The binder, a nanobody, covers a patch of short strands and neighbouring loops on a DUF2195 family protein from Zoogloeaceae. The surface mixes nonpolar side chains, exposed backbone and charged groups.

Target: MLGAVFLSTACAAVDGPVMPLPAMDNRLADCVDLVPRSLRVEHGSLWLDADATVIQPIGACGCVSAMAGYHSLVLQGGRQILLHRGEVNLKSGGLKAFDLGAVGADGDARTLRLMCAGPR

Starting nanobody: DVQLVESGGGLVQPGGSLRLSCAASGDISGIVITGWYRQAPGKQRELVATIDIGGYLNYADSVKGRFTISRDNAKNTVYLQMNSLRPEDTAVYYCNALKSPSPLRFLFYWGQGTLVTVSS

Every structure and outcome here comes from computation, and none from experiment. Numbering runs sequentially along each chain, without an antibody scheme. Each swap is made in the working design, the best nanobody so far, and only improvements carry forward.

Start in CDR3, where F106 makes a backbone hydrogen bond with target M19 and lies against M19, L39, R40, V41 and L46. Claim: F106->L makes a better binder. Agree or disagree?

Prediction: Agree, it binds better, and this becomes the working design. Leucine keeps the backbone bond and touches only target M19 and L39. Perhaps the smaller nonpolar side chain fits more comfortably.

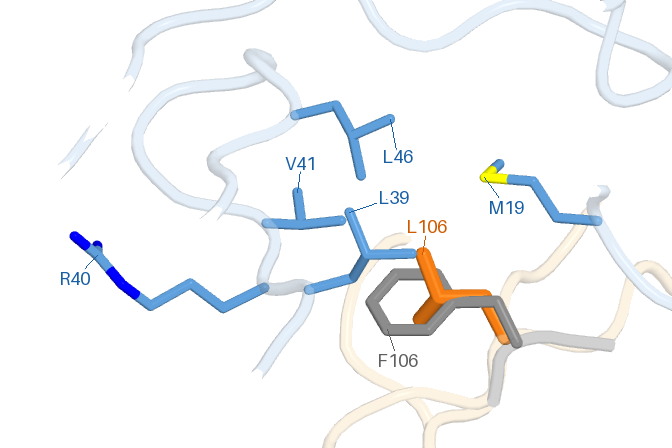
F106->L beside target M19, L39 and V41, with the old side chain gray, the new one orange and the target blue. Throughout, dashed lines are the polar contacts of just the one model drawn; only those that persist from model to model count as bonds in the text.

V32 in CDR1 touches target V41, and Y56 in CDR2 rests on target H43. Is V32->T with Y56->H an improvement?

Prediction: No, it's on par. Neither new residue holds a contact, but the nanobody shifts, bringing its Q44 to target D106 and its L47 to target H43 and G44, which may compensate.

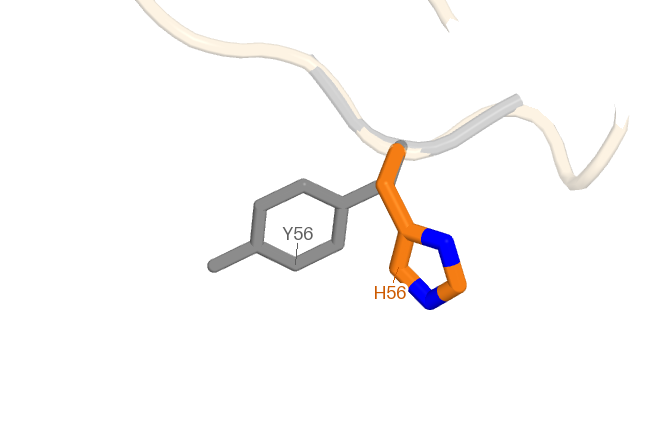
Y56->H, with the old binder laid onto the new pose.

Now Y56->K replaces the ring on target H43, while L107->G removes a CDR3 side chain touching target D15 and V18. True or false: this outperforms the working design?

Prediction: False, it underperforms. Lysine finds no lasting partner, glycine only grazes target P17 and V18, and the shifted pose loses CDR1's contacts with target V41. Either swap could be responsible.

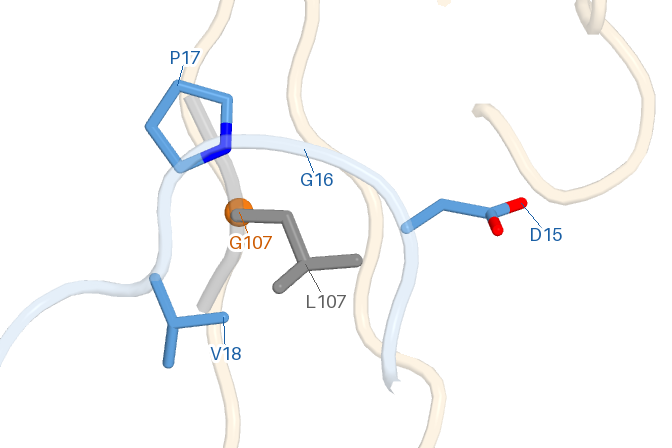
L107->G beside target D15 through V18.

F108 in CDR3 bonds backbone to backbone with target P17 and contacts M19, A105, D106 and G107. Would you keep F108->S or drop it?

Prediction: Either way; binding hardly shifts, so F108 stays. Serine gives up the packing but retains the backbone bond, which may matter more than the phenyl ring.

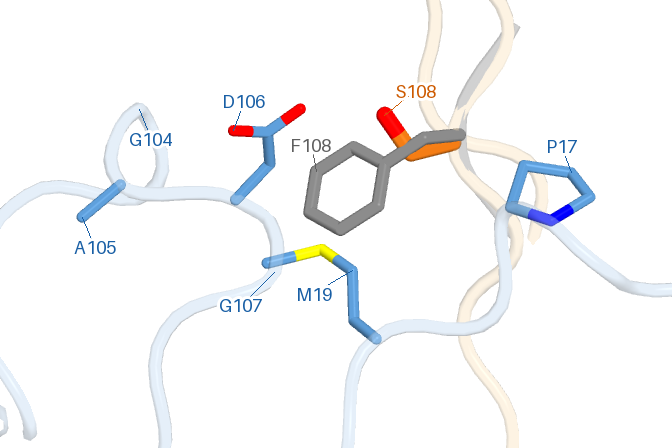
F108->S beside target P17, M19 and A105.

N58 in CDR2 hydrogen bonds to the backbone of target H43. What does N58->V do to the strength of the complex?

Prediction: Nothing notable. Valine merely brushes target H43 and G44, suggesting that this hydrogen bond is dispensable.

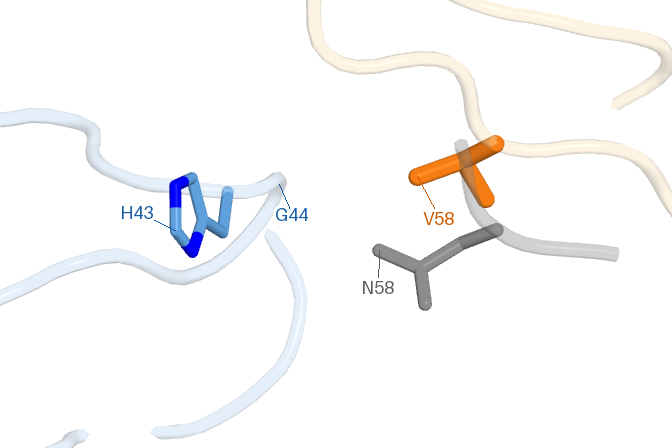
N58->V beside target H43 and G44.

Return to L106, nestled against target M19 and L39. Claim: L106->E makes a better binder. Agree or disagree?

Prediction: Disagree; it binds far worse. No reliable bound arrangement emerges. The likely cost is stripping water from a charged carboxylate to place it among nonpolar side chains.

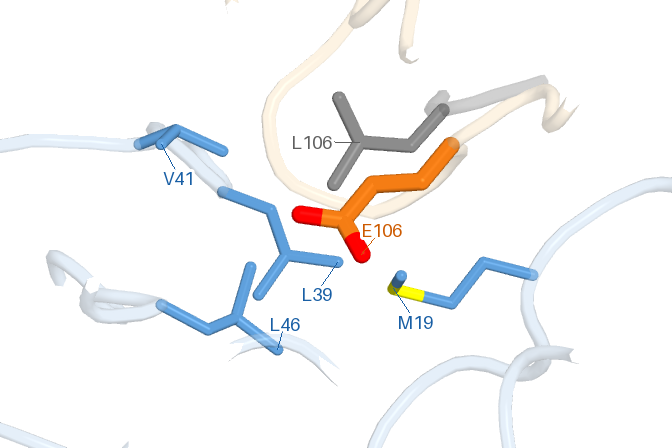
L106->E laid onto the earlier pose, near target M19, L39, V41 and L46.

L107 lies against target D15 and V18. Is L107->Q an improvement?

Prediction: No, it's on par. Glutamine still touches target V18, which binder R105 now contacts too, and binder F108 adds a backbone bond to target G16. The position seems to tolerate a polar tip.

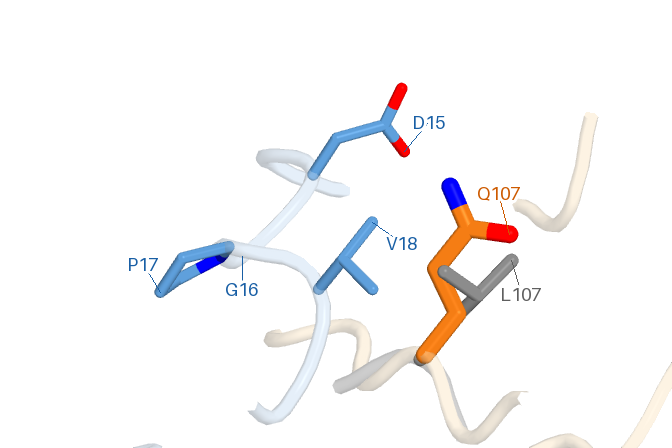
L107->Q beside target D15 through V18.

Pair N58->Y, at the hydrogen bond to target H43, with L107->W, over target D15 and V18. True or false: these larger rings outperform the working design?

Prediction: False, they underperform by a wide margin. Tyrosine has no stable contact, while tryptophan keeps target V18. Losing the hydrogen bond was harmless with valine, so bulk may be the trouble, though we cannot say at which position.

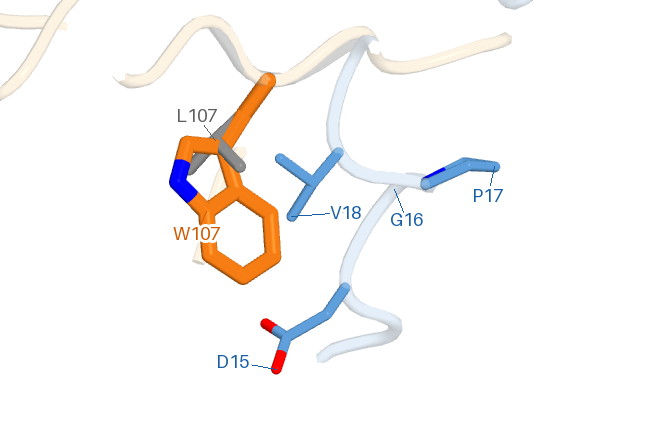
L107->W beside target D15 through V18.

D52 in CDR2 also hydrogen bonds to the backbone of target H43. Would you keep D52->L or drop it?

Prediction: Drop it; binding suffers greatly. The nanobody can no longer be placed with confidence. Leucine is close to aspartate in shape but cannot accept a hydrogen bond, which probably leaves the target loop unsatisfied.

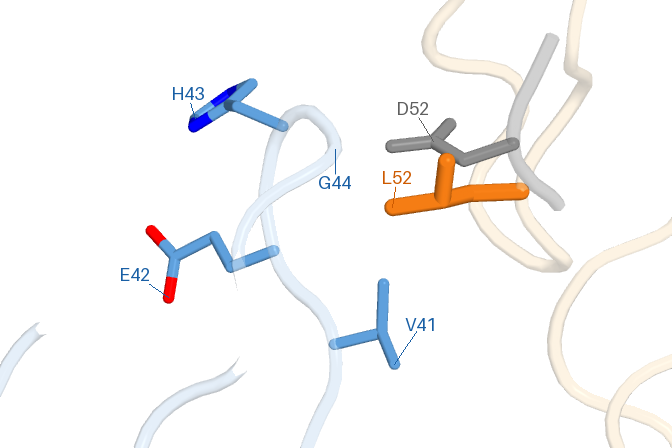
D52->L near target V41 through G44.

L106 sits against target M19 and L39, and Y109 in CDR3 touches and hydrogen bonds to target D15. What does L106->S with Y109->H do to the complex?

Prediction: Weakens it sharply, leaving no trustworthy pose. Given the glutamate result, losing the nonpolar side chain at 106 is the natural suspect, but this pair cannot settle that.

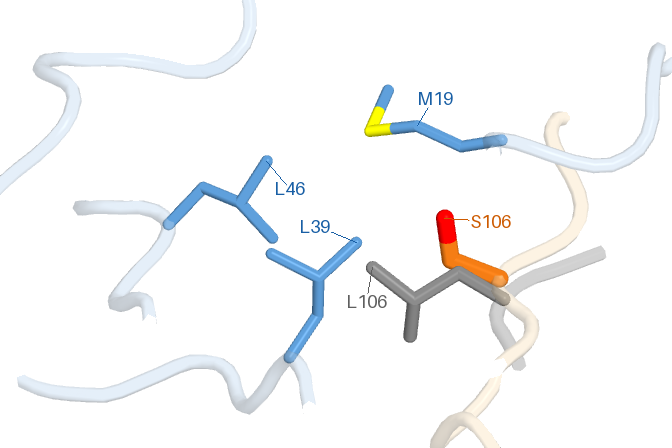
L106->S near target M19, L39 and L46.

Take N58->Y again, at the bond to target H43, now with L106->W at the contact with target M19 and L39. Claim: this is a better binder. Agree or disagree?

Prediction: Disagree; it binds worse. Tyrosine again lacks a partner. Tryptophan keeps leucine's contacts and reaches target R40, V41 and L46, as phenylalanine did, while binder V32 loses target V41. Crowding is plausible, but the tyrosine could also be to blame.

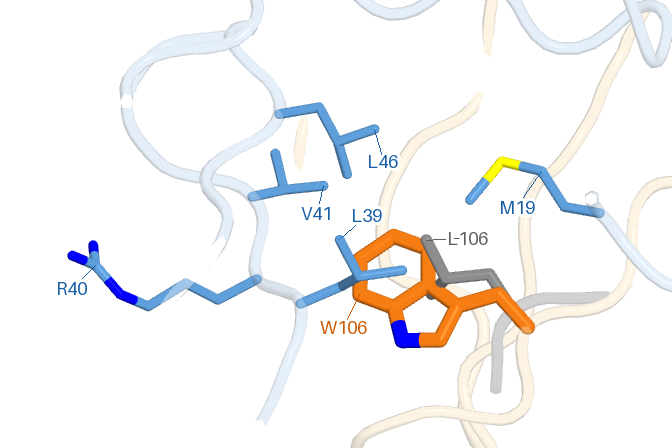
L106->W among target M19, L39, R40, V41 and L46.

Could a small polar residue take over D52's bond to the backbone of target H43? Is D52->S an improvement?

Prediction: No, it's a long step backward. Serine scarcely reaches target G44, and the bond is gone. Together with leucine, this suggests a need for both aspartate's reach and its hydrogen bond acceptors.

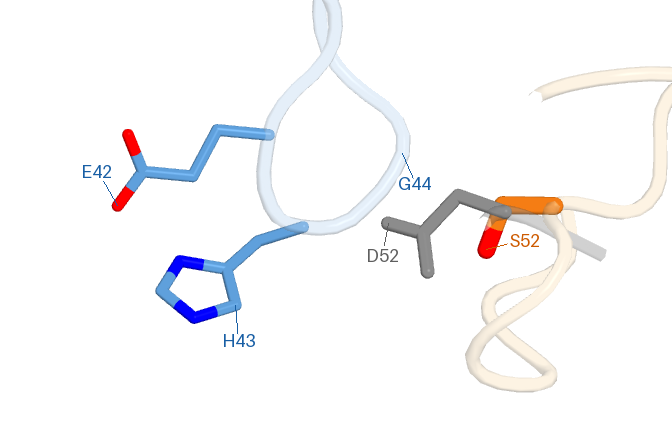
D52->S beside target E42, H43 and G44.

Y56 leans on target H43. True or false: Y56->V, on its own, outperforms the working design?

Prediction: False, it underperforms. Valine makes no lasting contact, and binder D52 loses its bond to target H43. Binder V32 and Y37 also lose contacts, although L98 gains target V41. The ring may help seat CDR2.

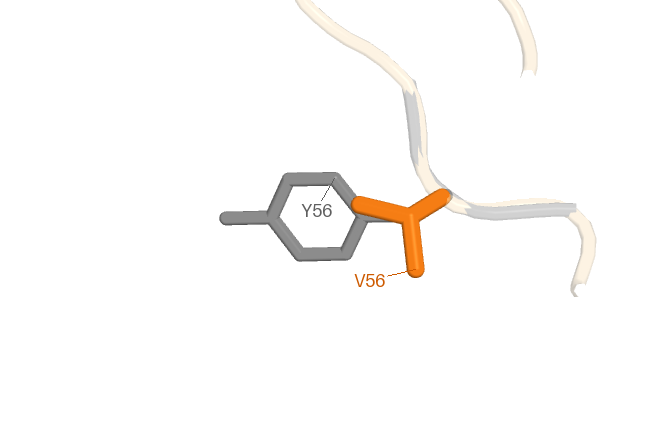
Y56->V, with the old binder laid onto the new pose.

In CDR3, R105 skims target V18, and Y109 hydrogen bonds to target D15. Would you keep R105->V with Y109->H, or drop the pair?

Prediction: Either way; binding is about the same, and the working design stands. Valine holds no contact, and histidine touches target D15 without the bond. Since Y109->H is tolerated here, L106->S looks more clearly responsible for the earlier loss.

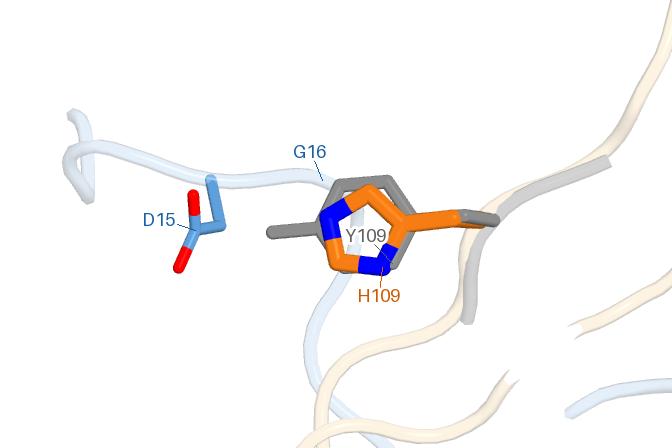
Y109->H beside target D15 and G16.

F108 pairs with the backbone of target P17 and touches M19 and the A105 to G107 stretch. What does F108->R do to the strength of the complex?

Prediction: Nothing notable. Like serine, arginine keeps only the backbone bond, forming no salt bridge with nearby target D106. Binder W110 loses target A105, apparently at little cost.

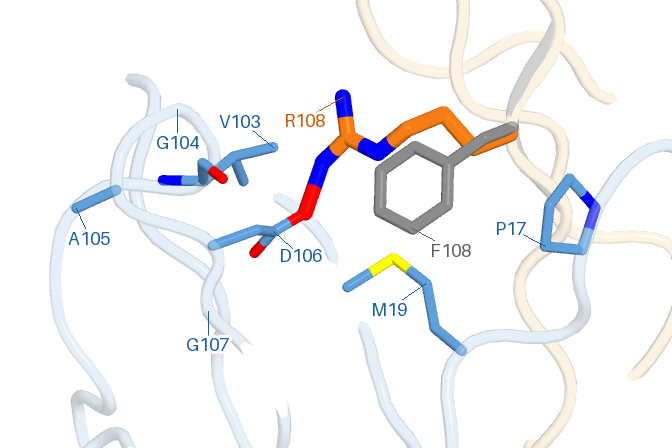
F108->R near target P17, M19 and D106.

Consider Y56 on target H43 once more. Claim: Y56->I makes a better binder. Agree or disagree?

Prediction: Disagree; it binds far worse. Isoleucine still touches target H43, so the contacts do not explain the size of the loss. A flat ring may be preferred, since only the histidine design held level.

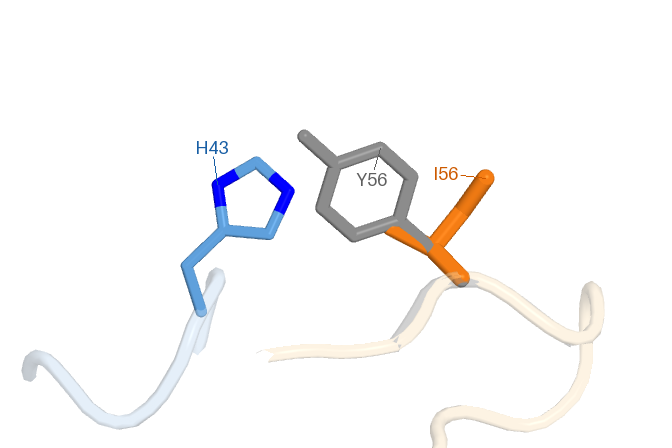
Y56->I beside target H43, with the old binder laid onto the new pose.

P101 sits in CDR3 without a stable contact to the target. Is P101->L an improvement?

Prediction: Yes, an improvement, and it joins L106 in the working design. Leucine has no regular partner either, so contacts offer no explanation. Removing proline's backbone constraint might let the loop settle better.

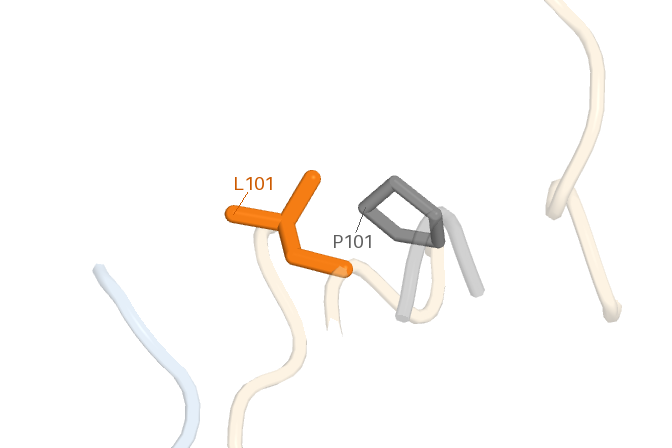
P101->L, with no target residue near enough to draw.

In this working design, L107 touches target V18, while F108 makes backbone bonds with target G16 and P17 and contacts M19 and A105. True or false: L107->K with F108->W outperforms it?

Prediction: True, it does, and both swaps are kept. Lysine retains target V18 and forms a salt bridge with target D15, which binder Y109 no longer rests against. Tryptophan keeps the backbone bonds and spreads over target G16, M19 and V103 through D106. Charge pairing and broader packing could both help, but neither swap is tested alone.

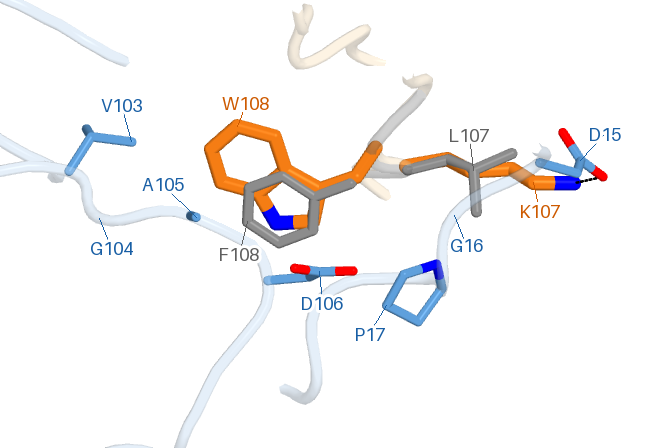
L107->K and F108->W beside target D15 through P17 and V103 through D106.

The best design overall carries P101->L, F106->L, L107->K and F108->W. It is predicted to bind far better than the start, with a confidently modelled interface.

Final nanobody: DVQLVESGGGLVQPGGSLRLSCAASGDISGIVITGWYRQAPGKQRELVATIDIGGYLNYADSVKGRFTISRDNAKNTVYLQMNSLRPEDTAVYYCNALKSLSPLRLKWYWGQGTLVTVSS

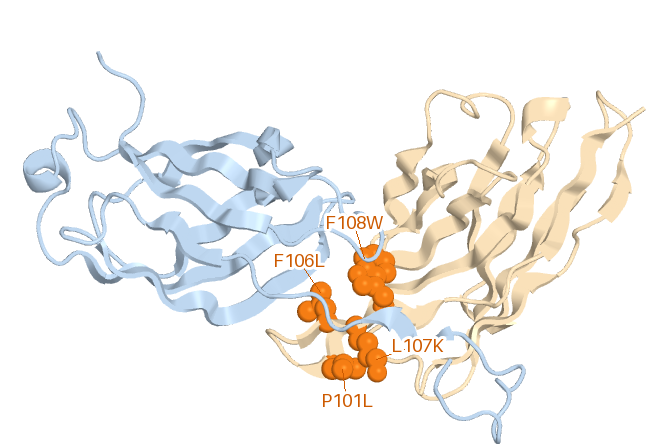
The final complex, with the target pale blue, the binder pale orange and the changed side chains as orange spheres.

So what does this target want? The predictions favor a CDR3 that pairs with exposed backbone: binder P103 with target L39, L106 with target M19, and W108 with target G16 and P17, extended by framework W110 with target V14. At binder position 106 they favor a medium nonpolar side chain. Positions 107 and 108 are more forgiving, but do best with lysine near target D15 together with a broad aromatic ring, and position 101 prefers leucine to proline.

In CDR2, the predictions favor aspartate at 52 for the backbone of target H43 and G44, and an aromatic ring at 56 against target H43. They argue against replacing D52, putting valine or isoleucine at 56, or placing an acid at 106. With less certainty, because these swaps came in pairs, they also discourage serine or tryptophan at 106, lysine at 56, tyrosine at 58, and glycine or tryptophan at 107.